# Substitutions in a minibinder against a Bacillota transcription factor

Target, a Bacillota transcription factor (possibly a single domain): MKTTTCPICAYTLDDANDEIIYCPVCGTNLIKVNSEKIIRNSTGTYTMEDKQFFGKMSANATIILTNQRFLVIPEKLEGFNRSTVLTASIMNKITSNYGVVSVPITMIKEVRDGKFGLLGKALIVETKEANVIKITAPKLKEWKEVLSNTLQASS

Starting minibinder: QDYLSEEEVREKLAEARRLLSPETYRELVFLLKNSKGEVKILAQIVLDMVVHYFRINGAVEERKAYMEQLLRKIFRELRAARERQ

In silico complex, binder last:
Amino acid sequence: MKTTTCPICAYTLDDANDEIIYCPVCGTNLIKVNSEKIIRNSTGTYTMEDKQFFGKMSANATIILTNQRFLVIPEKLEGFNRSTVLTASIMNKITSNYGVVSVPITMIKEVRDGKFGLLGKALIVETKEANVIKITAPKLKEWKEVLSNTLQASS
Amino acid sequence: QDYLSEEEVREKLAEARRLLSPETYRELVFLLKNSKGEVKILAQIVLDMVVHYFRINGAVEERKAYMEQLLRKIFRELRAARERQ
Repeated sequence: MKTTTCPICAYTLDDANDEIIYCPVCGTNLIKVNSEKIIRNSTGTYTMEDKQFFGKMSANATIILTNQRFLVIPEKLEGFNRSTVLTASIMNKITSNYGVVSVPITMIKEVRDGKFGLLGKALIVETKEANVIKITAPKLKEWKEVLSNTLQASS
Repeated sequence: QDYLSEEEVREKLAEARRLLSPETYRELVFLLKNSKGEVKILAQIVLDMVVHYFRINGAVEERKAYMEQLLRKIFRELRAARERQ
């Protein structure tokens, strides 16, 4: 039995019998050699401002910047107590992938300061499709700097 | 009770049609039209997830291929769940 770990998001692929090309969490191509490299990662929180499922959500998340994209991977959501045993796996796949942000660097319009609550600080990443991604993380100033530099390097 | 209105389903299906392969689109439509109860709700949530993913992340070829892979696994389980109803 082989266990494969996604080189970008560290998701463990325990189903060695499934032939997959893409990481089921972040979409990284697991077969091809690619030049994607992690620039920065951390834990943090993520708020989805424009959503239709689960209402507004603020969730713990893994936040990853690579030379190709900005990734936000929310924690798996639990608590769909209405799922049967037959559909629980389906719901887990949906909730593990719903709300994942995988935005190419070239599709990011702007990075700006934001607020979390009354006194907290956040960072806002706005896409060229007008989507707003709000995060908090340790050392937000460094996150803003790294994101801004990466946007400039890829323009 | 439905997760999406009929109008929302129609609008999102039009968008998904442009994003998914014909085979994957037809299976999603089949599940939406021929499922009951929890399975119908799950199919609507899957449609919403597909549209949401591409609205946020863009629809380049690699992302489409990723979504096709994910949906094949989801549809297998949805079909099994539907048949047990």

All structures and binding outcomes described here were computed, not measured.

1. The starting design served as the first reference. Binder Tyr66 went to Phe and Leu70 to Tyr. Tyr66 had lain against target Tyr22, Pro24 and Gly27, hydrogen-bonding to the Pro24 backbone and to Asn97, which Leu70 also touched. The variant ranked far worse and could not be placed reliably. Losing the hydroxyl at 66, crowding Asn97, or both may have been responsible.

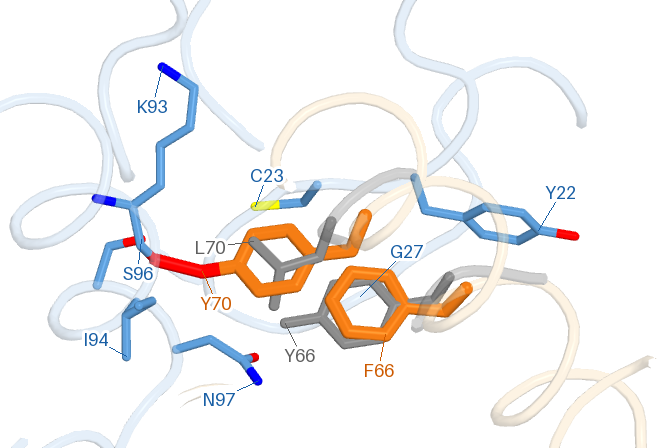
Tyr66 to Phe and Leu70 to Tyr (old side chains gray, new orange), with target residues including Tyr22 and Asn97 in blue. These views use one predicted model apiece and draw its polar contacts as dashes; a bond that most other predictions lack is treated as absent in the text.

2. Tyr66 to Phe and Leu70 to Tyr, both beside target Asn97, were repeated with Asp2 to Pro, at a loop position lacking steady target contact. Again the predicted effect was strongly negative, and the binding mode uncertain. Proline evidently could not rescue the pair.

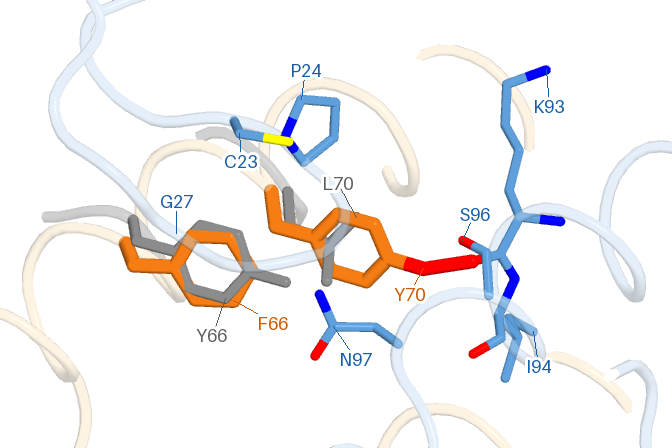
Tyr66 to Phe and Leu70 to Tyr near target Pro24, Lys93 and Asn97.

3. Glu62 to Asp accompanied Tyr66 to Phe; both original residues had rested on target Tyr22. This variant underperformed in silico, with no dependable placement. Since Leu70 was intact, suspicion of the missing hydroxyl grew, although the shorter Asp62 could have contributed.

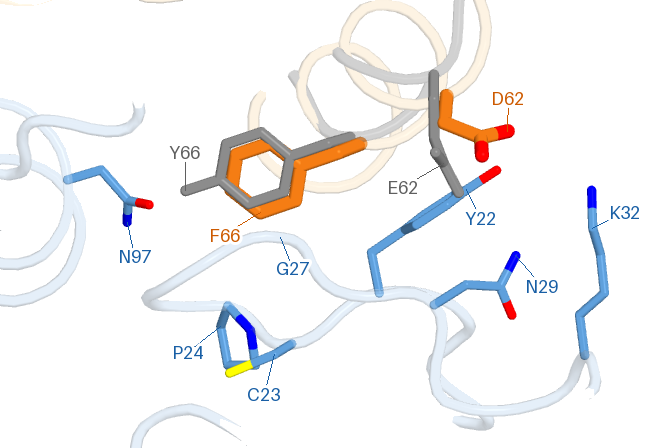
Glu62 to Asp and Tyr66 to Phe near target Tyr22, Pro24 and Asn97.

4. Arg63 went to Lys and Arg84 to Ala. Arg63 had hydrogen-bonded to the backbone and side chain of target Ser102 and leaned on Pro104, whereas Arg84 only grazed target Leu86. By the model, the variant was much less likely to bind. No clear pose emerged; perhaps lysine could not reproduce the hydrogen-bond geometry at Ser102.

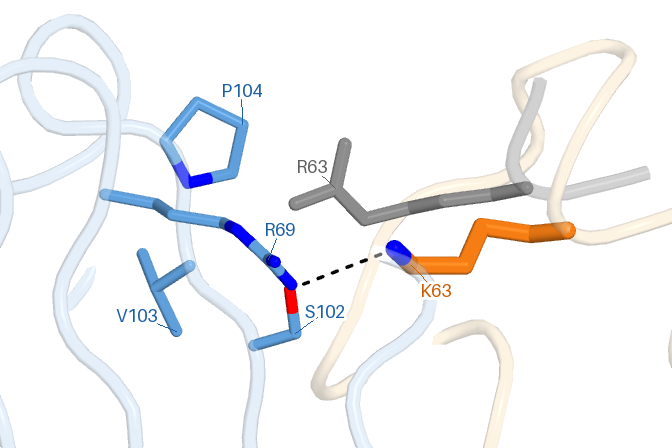
Arg63 to Lys beside target Ser102 and Pro104.

5. Tyr3 to Met, Glu62 to Leu and Glu77 to Arg came together. The originals had touched target Phe53, Tyr22 and Ile90, respectively, and Glu77 had formed a salt bridge with target Lys93. The set was predicted to be highly deleterious and left the complex poorly defined. Arginine facing Lys93 plausibly turned attraction into repulsion, though that substitution was not isolated.

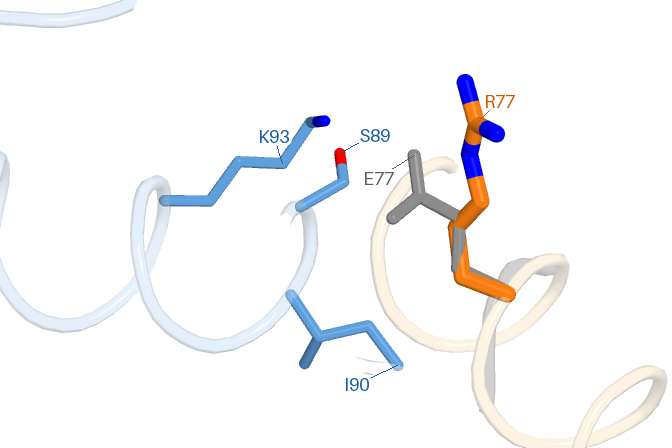
Glu77 to Arg, overlaid on the reference pose, near target Ile90 and Lys93.

6. Lys40, which had no steady partner, went to Arg, as did His52, which lay against target Met48 and Tyr98. The predicted effect was neutral. Arg52 stayed against Tyr98 and hydrogen-bonded to it, and binder Tyr3 also gained a bond to Tyr98, possibly offsetting the lost Met48 contact.

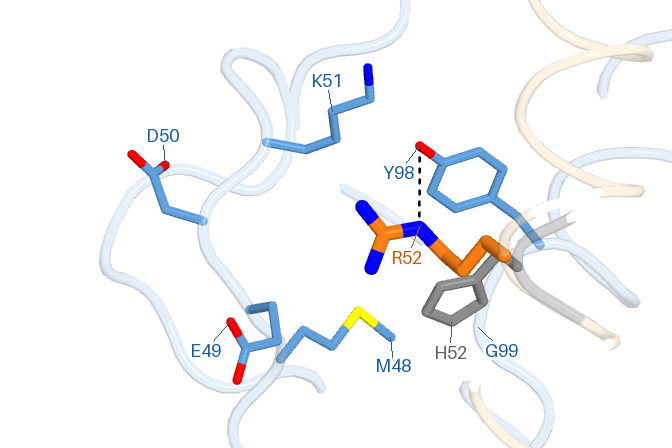
His52 to Arg near target Met48 and Tyr98.

7. Asp48 to Glu was paired with Ile56 to Ser. Asp48 had hydrogen-bonded to target Tyr98, and Ile56 had covered target Val101. The variant ranked far worse, without a trustworthy pose. The longer acid may have misplaced its carboxylate, or serine may have offered too little nonpolar surface.

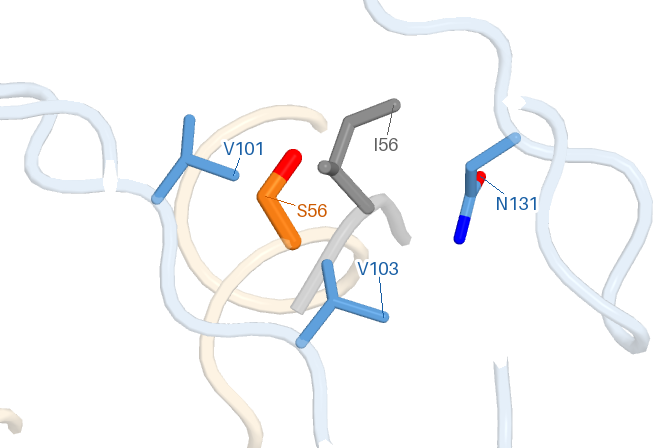
Ile56 to Ser near target Val101, Val103 and Asn131.

8. Ile45 went to Leu, Arg55 to Pro and Arg84 to Ile. Ile45 had contacted target Met91 and Ile94, the Arg55 backbone had hydrogen-bonded to target Asn131, and Arg84 had brushed target Leu86. The combination underperformed in silico, and its contacts were unresolved. Proline, which lacks an amide hydrogen and distorts helices, was a reasonable but unproven suspect.

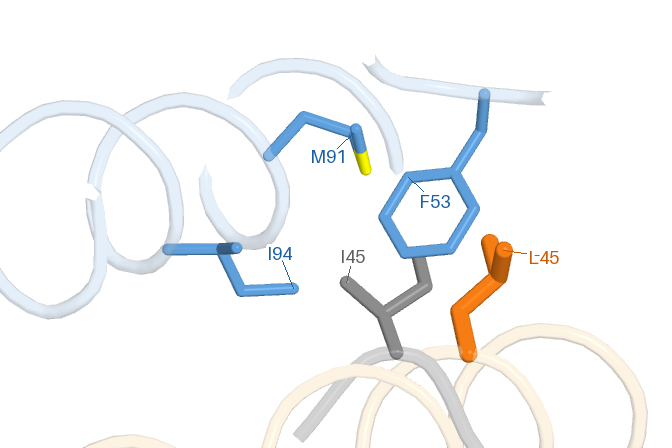
Ile45 to Leu near target Phe53, Met91 and Ile94.

9. Met49 to Val and Glu62 to Gln altered residues that had met target Ile94 and Tyr98, and target Tyr22, respectively. The model judged binding much less likely and settled on no firm arrangement. Valine, short and branched near the backbone, may have failed to span the surface that methionine covered.

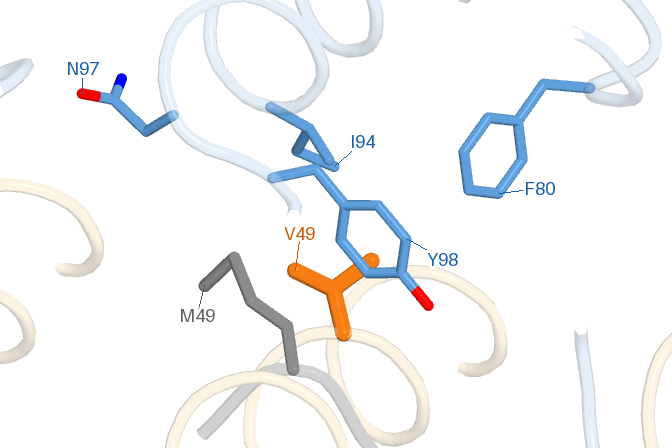
Met49 to Val near target Ile94, Asn97 and Tyr98.

10. Tyr66 went to Ser and Arg84 to Glu. The tyrosine had linked the target's Pro24 loop to Asn97, while the arginine had skimmed target Leu86. The predicted effect was negative, with no reliable docking. Serine retained a hydroxyl but presumably lacked the ring's reach and packing surface.

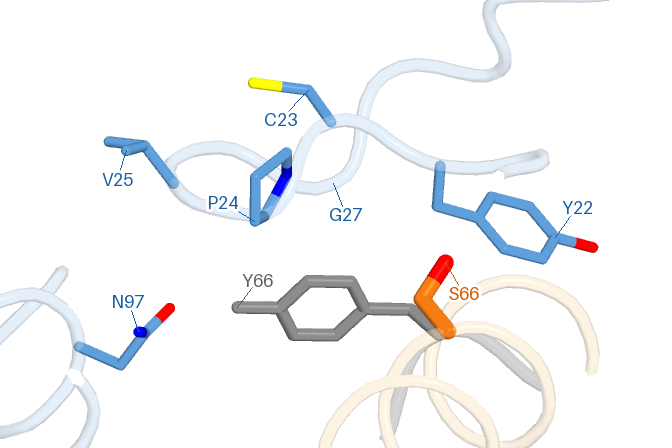
Tyr66 to Ser, overlaid on the reference pose, near target Tyr22, Pro24 and Asn97.

11. Ile56 to Val came with Lys73 to Glu. Ile56 had touched target Val101, and Lys73 had formed a salt bridge with target Asp18. The pair ranked worse and its placement was doubtful. Setting an acid opposite Asp18 offered one explanation, though the two effects were not separated.

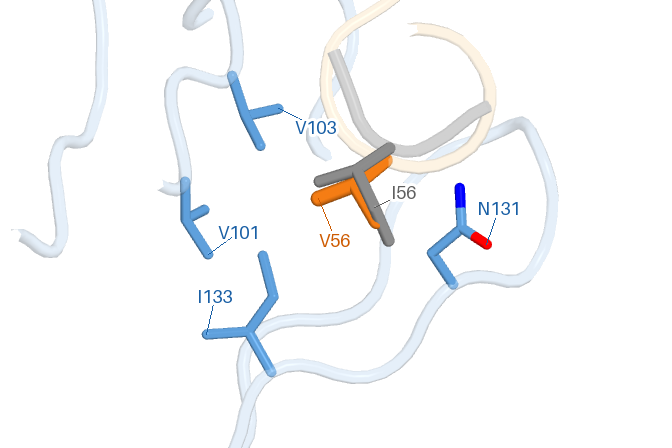
Ile56 to Val near target Val101, Val103 and Asn131.

12. Lys33 went to Glu, Ile45 to Leu and Arg63 to Gln. Lys33 had lacked a steady partner, Ile45 had met target Met91 and Ile94, and Arg63 had engaged target Ser102 and Pro104. The variant far outperformed the reference in silico and replaced it. Glu33 made no steady contact, Leu45 kept both partners, and Gln63 held the Ser102 backbone and Pro104 but not the serine side chain. Binder His52 gained a hydrogen bond to the target Tyr98 backbone, while binder Leu42 and Ile56 left target Met91 and Val101, respectively. A subtle reseating seemed possible, but the contacts did not explain so large a gain.

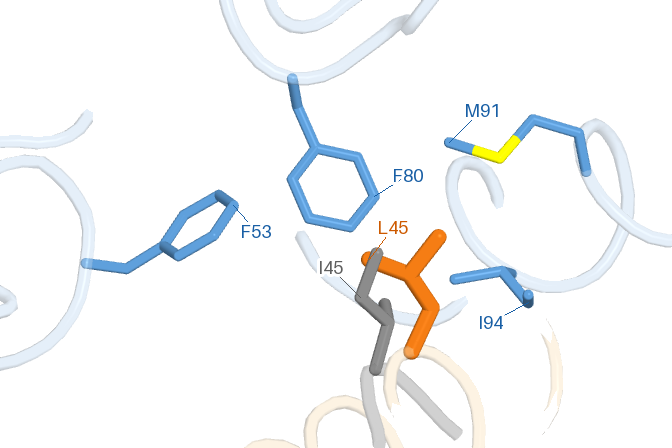
Ile45 to Leu near target Phe53, Phe80, Met91 and Ile94.

13. Val46 to Trp and Leu70 to Gln were made in the new reference, where Val46 sat on target Ile94 and Leu70 on target Lys93 and Asn97. They were predicted to be strongly deleterious, and no convincing complex formed. Tryptophan may have been too bulky, and glutamine too polar, for close packing against this target helix.

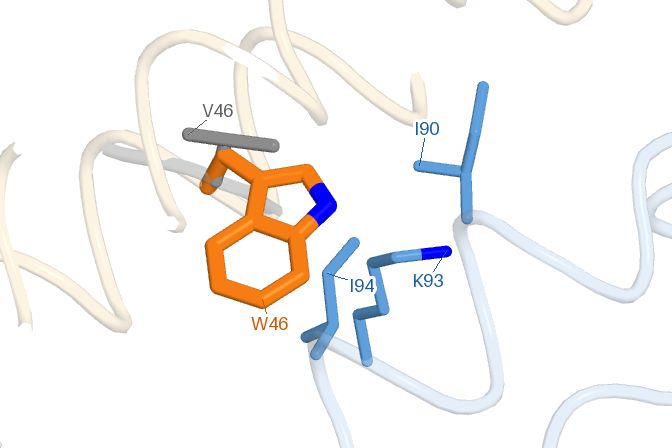
Val46 to Trp, overlaid on the reference pose, near target Ile90, Lys93 and Ile94.

14. Asp2 to Pro was combined with Ile56 to Val. Asp2 had no steady contact, and Ile56 now rested on target Met48. This variant ranked better and became the reference. Pro2 likewise found no partner, Val56 lightly touched target Val103, Thr127 and Asn131, and binder Asn57 lost its hydrogen bond to the target Val100 backbone. These contacts gave no obvious reason for the gain. Both substitutions had appeared in losing variants, suggesting that their companions or the earlier background had mattered there.

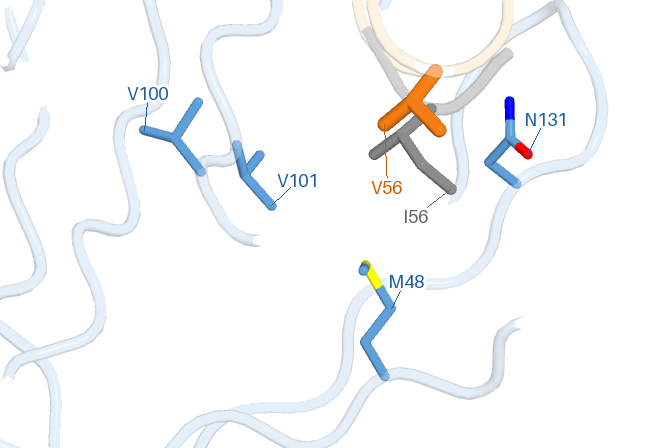
Ile56 to Val near target Met48, Val101 and Asn131.

15. Val56, in glancing contact with target Val103, Thr127 and Asn131, went to His, and Leu78, against target Ile90, went to Phe. The predicted effect was strongly negative. His56 brushed target Asp50, Val103 and Asn131, and Phe78 stayed on Ile90. Contacts appeared with target Ser83, Leu86 and Met91, but binder Leu45 lost Met91 and Ile94, and binder Tyr53 lost target Val100. The larger rings may have levered the binder's third helix out of position.

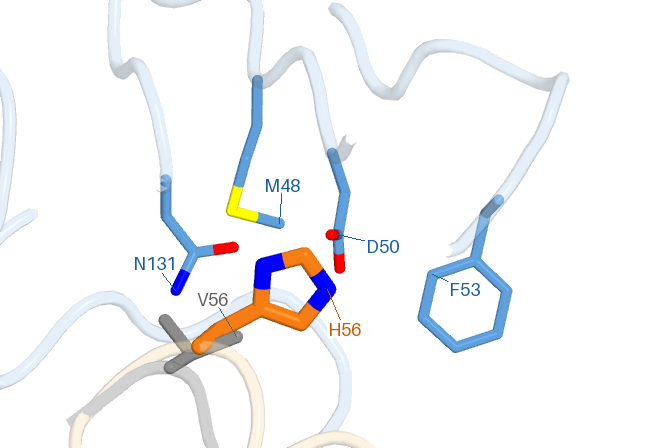
Val56 to His near target Met48, Asp50 and Asn131.

16. Met49 went to Ile and Tyr66 to Arg. Met49 had spanned target Ile94, Asn97 and Tyr98, while Tyr66 had packed and hydrogen-bonded between target Pro24 and Asn97. The variant underperformed badly in silico, with no well-defined pose. As with earlier replacements here, the likely costs were reduced reach at 49 and loss of the phenol ring at 66.

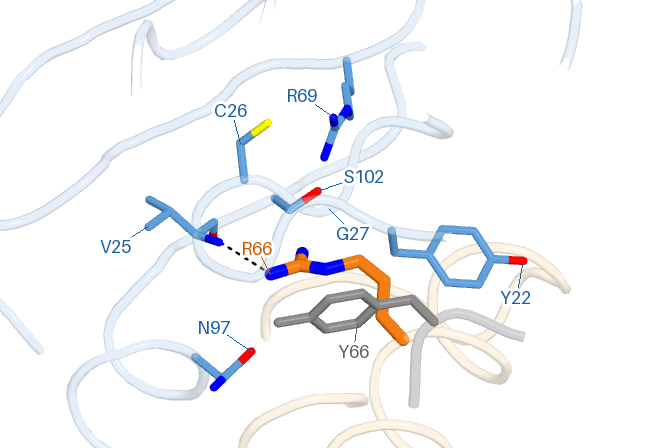
Tyr66 to Arg near target Tyr22, Gly27 and Asn97.

17. Lys12 to Glu joined Leu42 to Lys and Leu70 to Lys. Lys12 had no steady partner, Leu42 had touched target Ile90, and Leu70 had lain along target Lys93 and Asn97. Binding became far less likely by the model, which could not place the binder securely. Positive charges beside nonpolar Ile90 and cationic Lys93 were probably unfavorable.

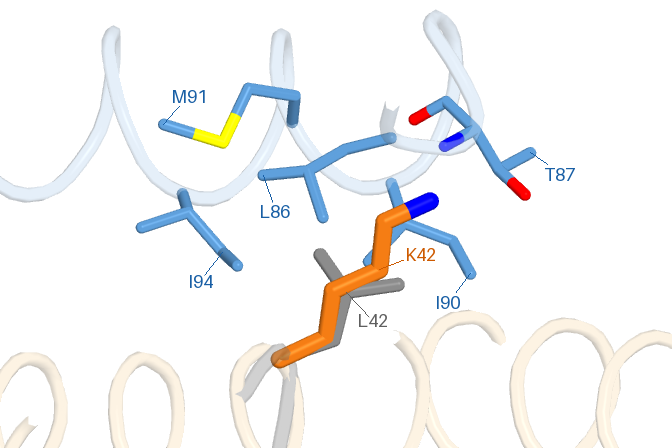
Leu42 to Lys, overlaid on the reference pose, near target Ile90, Met91 and Ile94.

18. Glu38 went to Ser, Val56 to Thr and Glu77 to Thr. Glu38 had grazed target Val85 and Leu86, and Val56 target Val103, Thr127 and Asn131. Glu77 had hydrogen-bonded to target Ser89, touched Ile90 and paired with Lys93. The variant ranked far worse. Ser38 and Thr56 kept their light contacts, but Thr77 retained only Ile90. Target Ile94 lost binder Leu45 and Met49 while gaining Leu42, and binder Asp48 no longer lay against target Tyr98. Removing the carboxylate at 77 may have loosened the wider interface.

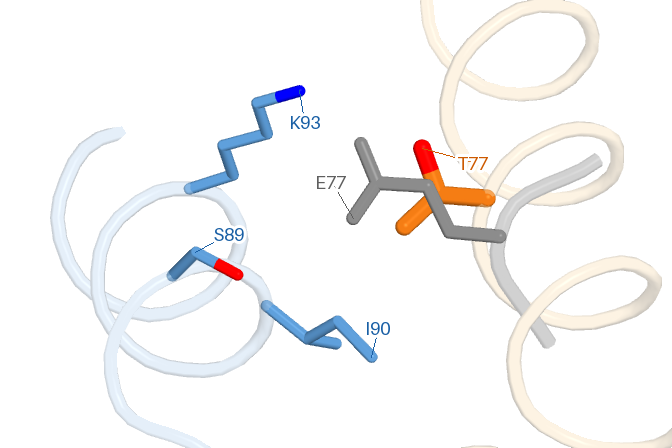
Glu77 to Thr near target Ser89, Ile90 and Lys93.

The best design was variant 14, which ranked far better than the start and had a confidently predicted interface. It carried Asp2 to Pro, Lys33 to Glu, Ile45 to Leu, Ile56 to Val and Arg63 to Gln.

Final sequence: QPYLSEEEVREKLAEARRLLSPETYRELVFLLENSKGEVKILAQLVLDMVVHYFRVNGAVEEQKAYMEQLLRKIFRELRAARERQ

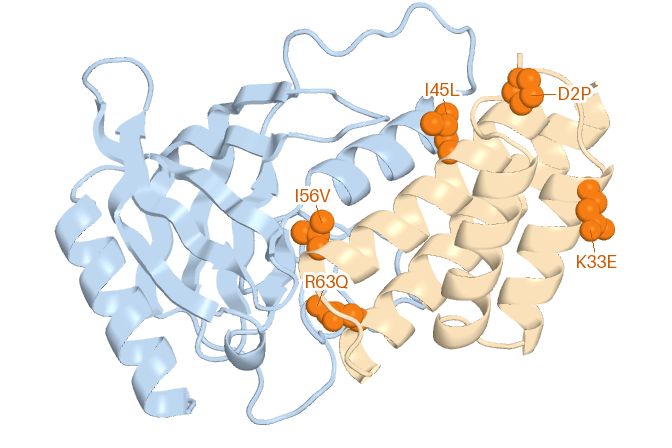
The final complex, with the target pale blue, the binder pale orange and side chains that differ from the start as orange spheres.

The predictions favored a binder that covered the target helix from Ile90 to Tyr98 with moderately sized nonpolar side chains: Leu42, Leu45, Val46, Met49, Leu70, Ile74 and Leu78. Alongside these, binder Tyr66 supplied a ring and hydroxyl between target Pro24 and Asn97, and binder Glu77 an acid for target Lys93. Binder Asn57 and Gln63 hydrogen-bonded to the target backbone at Ser102, and Gln69 did so at Ile21 and Tyr22, though Asn57 and Gln69 were never varied. Binder Asp48 and His52 gave target Tyr98 polar partners, with arginine tolerated at 52, and the best design had a small nonpolar residue at 56.

The predictions disfavored variants that replaced Tyr66, put like charges opposite target Lys93 or Asp18, introduced charge or large rings into the nonpolar face, shortened the reach of Met49, or made position 56 polar. Because every variant carried several substitutions, these preferences for individual positions remained inferences.